Biochemist: The target is an alpha/beta hydrolase from Burkholderiaceae: MSADVLTLGERRVLVCPRHAIALASEADAVTLIGDAWSHEASWVAAPVEAVHPDFFRLETRVLGGIVQKFANYGIGLAIVGDIDGWLARSQALRAFVHESRRGGTVRFVANLDALAAGA

The starting minibinder is: SLEDKIEHMKKAIVRVKEQMVKTKDQIAILKDAVKNNKAGTNFPQVGGSFTQDELKKLHATRIDMFKDQKVILALYEAKLAALKAELAAQ

Backbone model:
């Protein structure tokens, strides 16, 4: 997988490319966590375009499995971009995103600059 | 350069192997703690003292982490081999 590592504020962030699905499963999460470790990154930023739609459908349990992997390793996961369409269709997702603001290893942000500001 | 990438992967392999040793040691400590009901005992190796339910969760999580670390190590070794083959073909 080809990804860039950026310094955003005080964070080293592995940024997934937008042109391919990088995050669809727990196995993908382990791959990304390994890549983050190899680049000494403490965060992975996945643009919405790089995330399989099943992630946003909570009934698939894809989100829960992926987030648990990142939490186990203490690596942050930022979902970057506009998810309003998904939020409009799912009360469960709205509740999860709201609760993610209280702490934990997953963040939903509009853009990468917002991740730097949220340090 | 290919040489820089190879060195980077060698260092990454050393780091993940070191973490695997630590995780395996933690698994052994947690297995004993769960078996012998050592809730409240301070285990610096895993970050403090815990309830029995927390010890069980930590034990399961460390086993799962070790499985993941084995996958990560295999990926790193395959990447290193591919880089070495690429360099040799120049």
């Amino acid at each position: 997988m080809s990804a860039d590592v950026l310094t955003l504020g005080e964070r080293r962030v592995l940024v997934c490319p937008r042109h391919a699905i990088a995050l669809a499963s727990e196995a993908d999460a382990v791959t990304l966590i390994g890549d983050a470790w190899s680049h000494e990154a403490s965060w992975v930023a996945a643009p919405v375009e790089a995330v399989h739609p099943d992630f946003f459908r909570l009934e698939t349990r894809v989100l829960g499995g992926i987030v648990q992997k990142f939490a186990n390793y203490g690596i942050g996961l930022a979902i970057v971009g506009d998810i309003d369409g998904w939020l409009a269709r799912s009360q469960a997702l709205r509740a999860f995103v709201h609760e993610s603001r209280r702490g934990g290893t997953v963040r939903f942000v509009a853009n990468l600059d917002a991740l730097a500001a949220g340090a | 350069s290919l040489e820089d990438k190879i060195e980077h992967m060698k260092k990454a392999i050393v780091r993940v192997k070191e973490q695997m040793v630590k995780t395996k040691d933690q698994i052994a400590i947690l297995k004993d703690a769960v078996k012998n009901n050592k809730a409240g005992t301070n285990f610096p190796q895993v970050g403090g003292s815990f309830t029995q339910d927390e010890l069980k969760k930590l034990h399961a999580t460390r086993i799962d982490m070790f499985k993941d670390q084995k996958v990560i190590l295999a990926l790193y070794e395959a990447k290193l081999a591919a880089l070495k083959a690429e360099l040799a073909a120049q």

Structural biologist: The structures are computer models, and the effects on binding are predicted from them rather than measured.

Biochemist: The first candidate is M65→F, in the binder's second helix. The methionine rests against target Y73 and hydrogen-bonds to it through the backbone. What happens?

Structural biologist: Predicted affinity falls, so the starting design remains the running best. There is no reliable pose to inspect, but a rigid ring may fit less easily than flexible methionine.

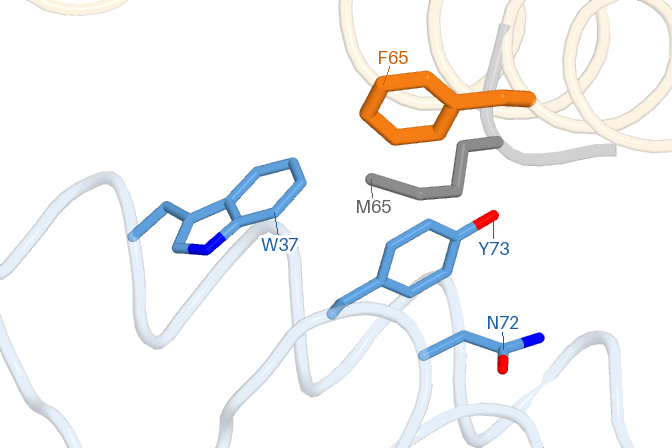
M65→F is shown with the old side chain in gray, the new one in orange, and target W37, N72 and Y73 in blue. Throughout, dashed lines are the polar contacts of just the one model drawn; only those that persist from model to model count as bonds in the text.

Biochemist: On the same helix, I72 lies against target V30, G34 and W37. What about I72→E?

Structural biologist: That candidate is far less likely to bind, by the model. Its placement is uncertain, though burying a charge against this nonpolar patch is probably costly.

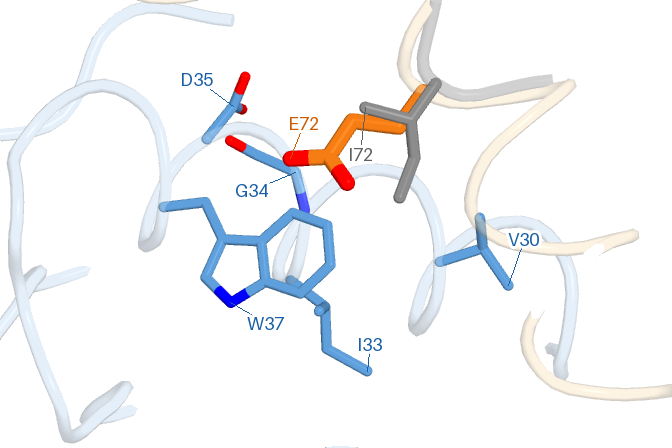
I72→E is overlaid on the earlier pose, beside target V30, G34 and W37.

Biochemist: Binder D68 touches target V30 and Y73, with a salt bridge to K69 and a hydrogen bond to Y73. How does D68→I fare?

Structural biologist: It badly underperforms in silico. No dependable pose emerges, but isoleucine can make neither polar interaction, which may explain the loss.

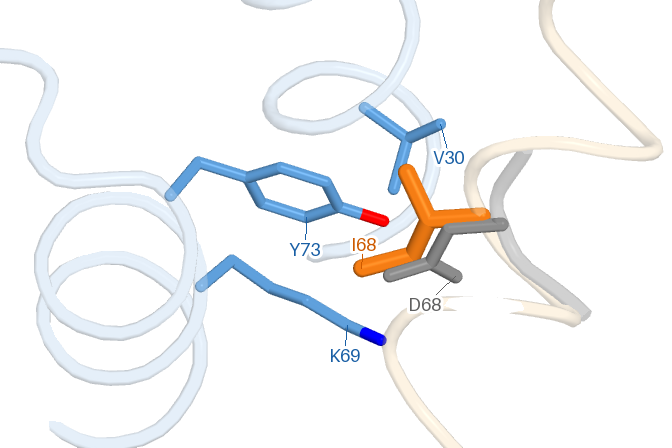
D68→I is overlaid on the earlier pose, with target V30, K69 and Y73.

Biochemist: Back at the methionine beside target Y73, what does M65→W do?

Structural biologist: Predicted affinity drops steeply, and the binding geometry is unresolved. Together with phenylalanine, this suggests that the site has little room for aromatic bulk.

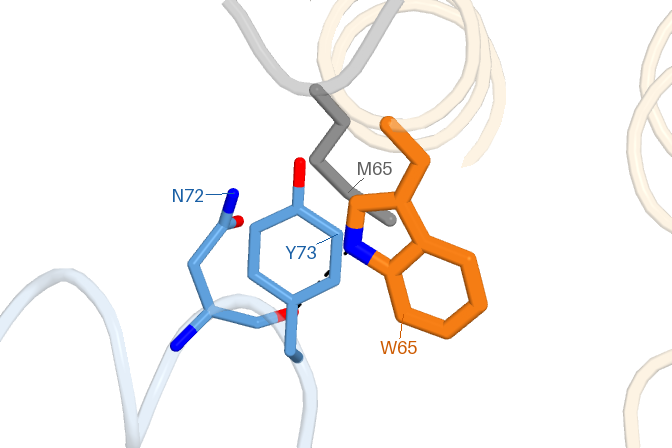
M65→W appears beside target N72 and Y73.

Biochemist: Further along the second helix, L75 only grazes target T31. And L75→R?

Structural biologist: Predicted affinity rises sharply, making this the running best. Arginine settles against T31 and forms a salt bridge with target D35. Its length and positive charge probably let it use an acidic partner that leucine cannot.

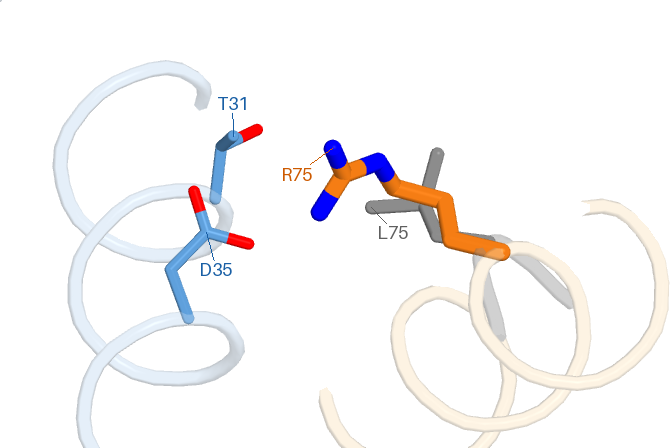
L75→R is drawn with target T31 and D35.

Biochemist: With R75 in place, what about Q19→R in the first helix? The glutamine has no lasting contact with the target.

Structural biologist: It is predicted to improve binding greatly, so the running best now carries both mutations. R19 lies against target W37, and arginine's flat, charged end may suit that aromatic ring. The gain comes even though binder H8 loses its hydrogen bond to the backbone of target S38, and binder R15 its salt bridge to target E40.

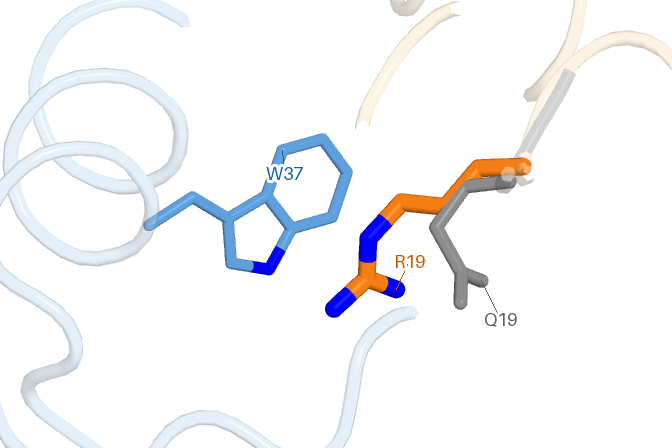
Q19→R is shown next to target W37.

Biochemist: In this design, T61 on the second helix just brushes target N72. Does T61→S matter?

Structural biologist: Predicted affinity is lower, so threonine stays. Serine keeps no steady hold on the target. The missing methyl group may contribute, though so faint a contact hardly explains the result.

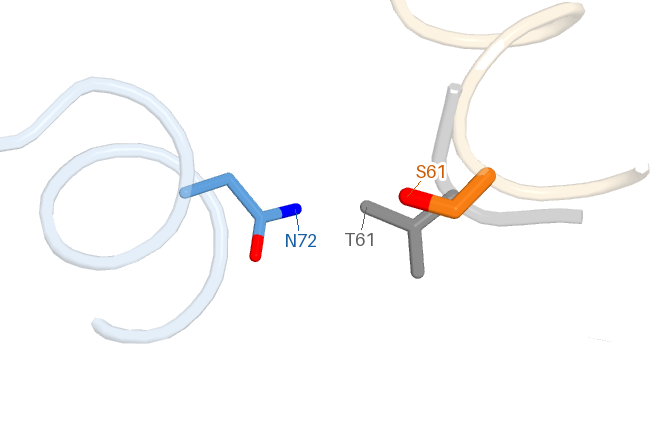
T61→S appears with target N72.

Biochemist: E18, on the first helix, makes no persistent target contact. What comes of E18→M?

Structural biologist: Predicted affinity is essentially unchanged, and E18 is retained. Methionine doesn't engage the target either, which probably accounts for the indifference.

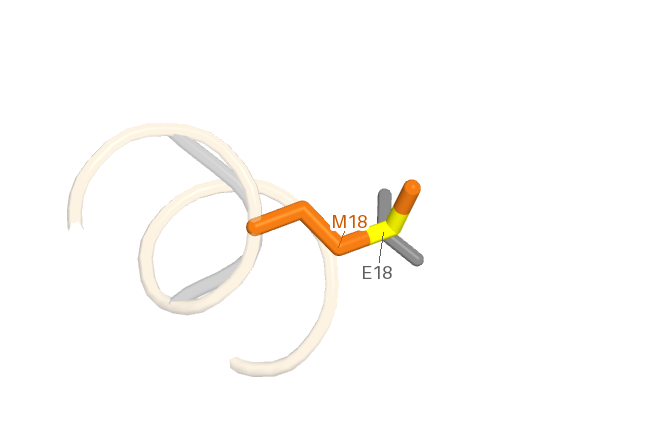
E18→M is shown with no target residue close enough to draw.

Biochemist: D64, on the second helix, forms a salt bridge with target K69. How about D64→E?

Structural biologist: It performs about the same in silico, so the running best keeps aspartate. Glutamate preserves the bridge but sits near the like charge of target E26, which may offset any benefit from its longer reach.

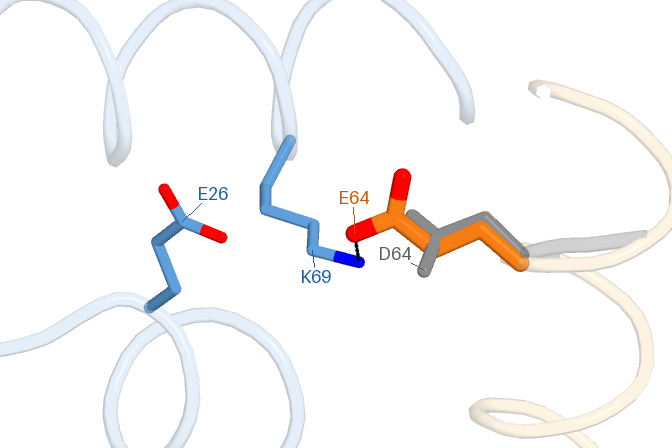
D64→E is drawn with target E26 and K69.

Biochemist: A12, on the first helix, sits against target S38. What does A12→G do?

Structural biologist: The candidate is less likely to bind, by the model. Glycine loses that contact and binder R15 no longer rests on target E40, although binder H8 regains its hydrogen bond to the S38 backbone. Alanine's methyl group probably helps both packing and helix stability.

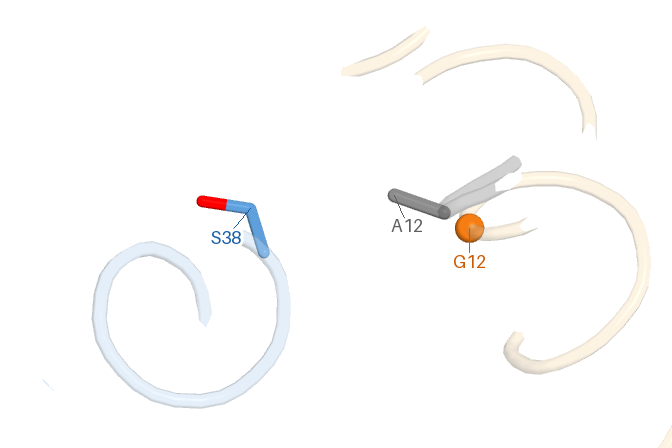
A12→G appears beside target S38.

Biochemist: And if the same alanine by target S38 takes the mutation A12→E?

Structural biologist: Predicted affinity is much lower. Glutamate still touches S38, but brings its negative charge near target E40. Binder R15 trades packing against E40 for a salt bridge with it, and binder V16 loses contact with target W37. Repulsion and lost packing are plausible causes.

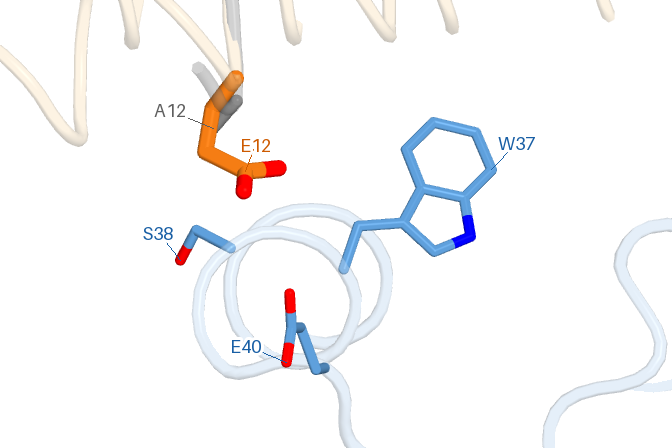
A12→E is shown with target W37, S38 and E40.

Biochemist: Binder R19 leans on target W37. How does R19→H compare?

Structural biologist: It is predicted to impair binding severely. Histidine still meets W37, and binder R15 recovers its salt bridge to target E40, so the contacts alone don't explain this. Shorter and mostly uncharged, histidine may miss a cation–π attraction that arginine provides.

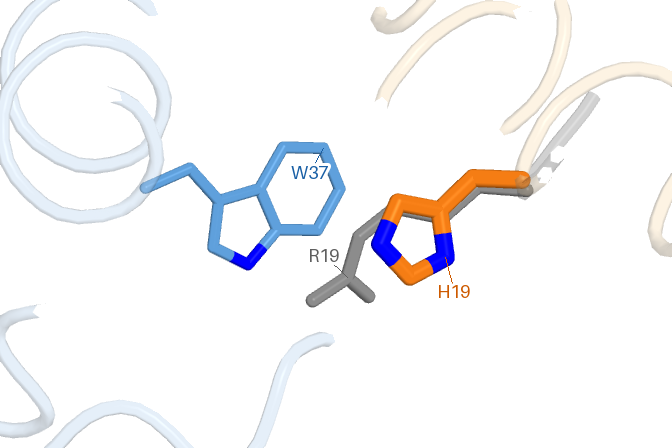
R19→H is drawn next to target W37.

Biochemist: What about R19→W, replacing that arginine against target W37 with a larger ring system?

Structural biologist: This underperforms the running best by a wide margin in silico. Tryptophan touches target W37 and Y73, while binder R15 gains a hydrogen bond to the W37 backbone and a salt bridge to target E40. Binder M65, however, loses contact with target N72. Both replacements suggest that position 19 needs arginine's charge or flexible reach more than extra surface.

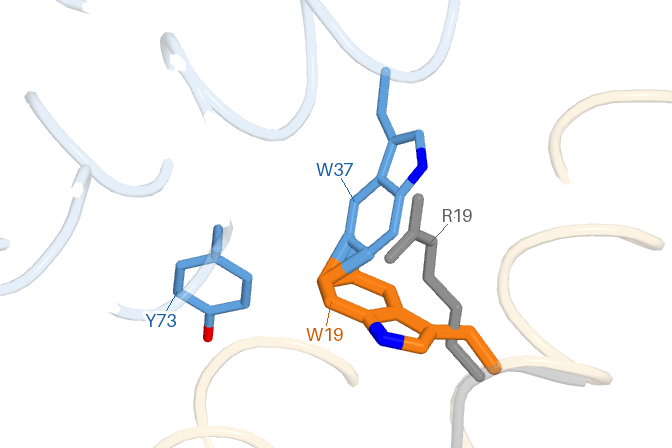
R19→W appears with target W37 and Y73.

Biochemist: Returning to the alanine that meets target S38, what happens with A12→Q?

Structural biologist: Predicted affinity holds about level, and alanine stays. Glutamine keeps the S38 contact, binder H8 regains its hydrogen bond to that residue's backbone, and binder R15 stops packing against target E40. Since a side chain of glutamate's size is tolerated, glutamate's problem is probably its charge.

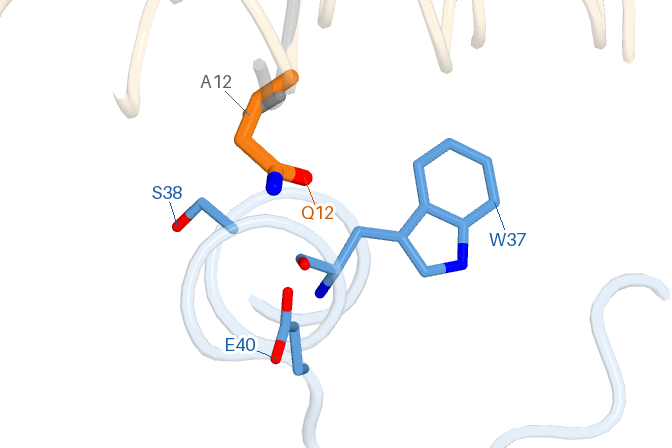
A12→Q is shown beside target W37, S38 and E40.

Biochemist: Binder D64 still pairs with target K69. What is the effect of D64→Y?

Structural biologist: Binding becomes far less likely, by the model. The complex can't be placed with confidence, but tyrosine removes the charge that aspartate and glutamate both offer K69, and its bulk may add to the cost.

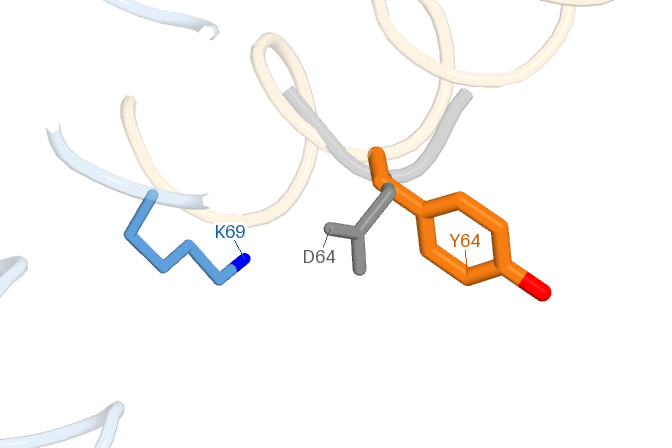
D64→Y is drawn with target K69.

Biochemist: One turn along, D68 nestles against target V30 and Y73, hydrogen-bonding to Y73 and pairing with K69. And D68→E?

Structural biologist: Predicted affinity falls a long way, with no trustworthy pose to read. The charge is preserved, so the likely inference is that this site also needs aspartate's short reach, unlike the more forgiving position 64.

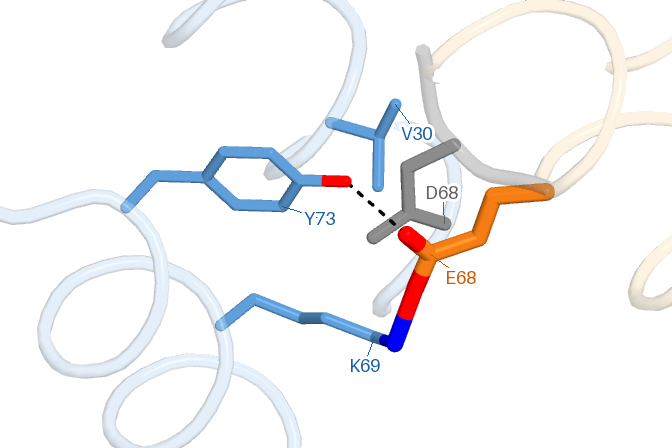
D68→E appears with target V30, K69 and Y73.

Biochemist: Binder I72 covers target V30, G34 and W37. How does I72→W fare?

Structural biologist: It is predicted to impair binding greatly. Tryptophan touches target I33, G34, W37 and Y73 and hydrogen-bonds to the V30 backbone. Binder H8 and R15 gain contacts too, but R15 comes off target E40, and binder M65 loses its contact with target N72 and its backbone hydrogen bond to Y73. The large ring may shift the helix out of its preferred fit.

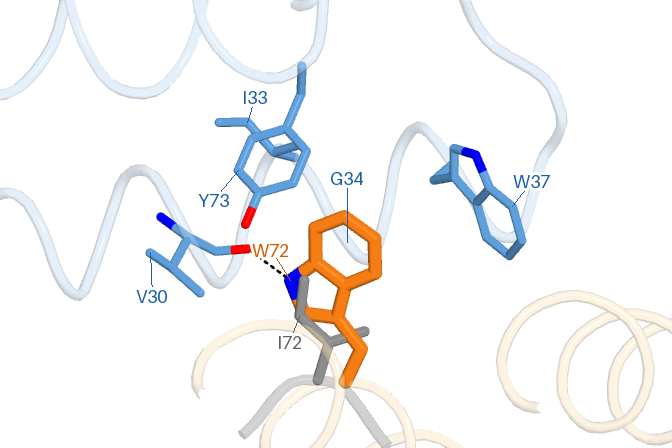
I72→W is shown among target V30, I33, G34, W37 and Y73.

Biochemist: Which candidate ranks highest overall?

Structural biologist: The one carrying L75→R and Q19→R, whose predicted affinity is far higher than the starting design's and whose interface is confidently modelled: SLEDKIEHMKKAIVRVKERMVKTKDQIAILKDAVKNNKAGTNFPQVGGSFTQDELKKLHATRIDMFKDQKVILARYEAKLAALKAELAAQ

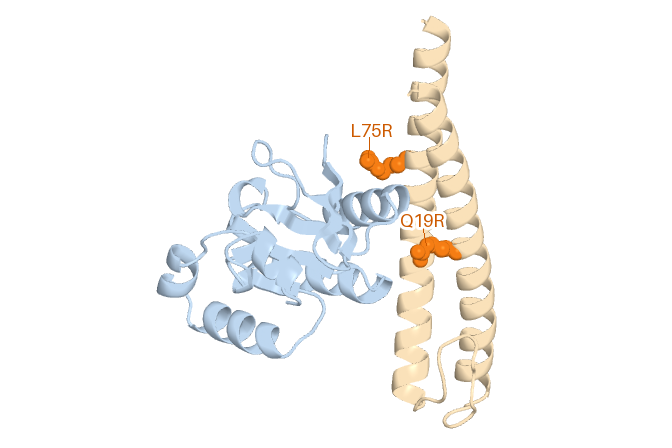
The whole final complex shows the target in pale blue, the binder in pale orange, and the side chains from Q19→R and L75→R as orange spheres.

Biochemist: So what does this target want from a binder?

Structural biologist: On the binder's second helix, the predictions favor nonpolar side chains of moderate size: I72 against target V30, G34 and W37, and M65 against target N72 and Y73. Around them they favor matched charges, with arginine at 75 for target D35, aspartate specifically at 68 for target K69 and Y73, and either acid at 64 for K69. Threonine is preferred to serine at 61. Binder Y76 hydrogen-bonds to the target backbone at G34 and S38, though no mutation tests its importance.

On the first helix, they favor arginine at 19 against target W37 and alanine or glutamine at 12 against target S38, while binder V16 and R15 rest on target W37 and E40, respectively. They argue against the aromatic replacements at binder positions 19, 64, 65 and 72, negative charge at 12 or 72, glycine at 12, and a longer acid or a nonpolar residue at 68.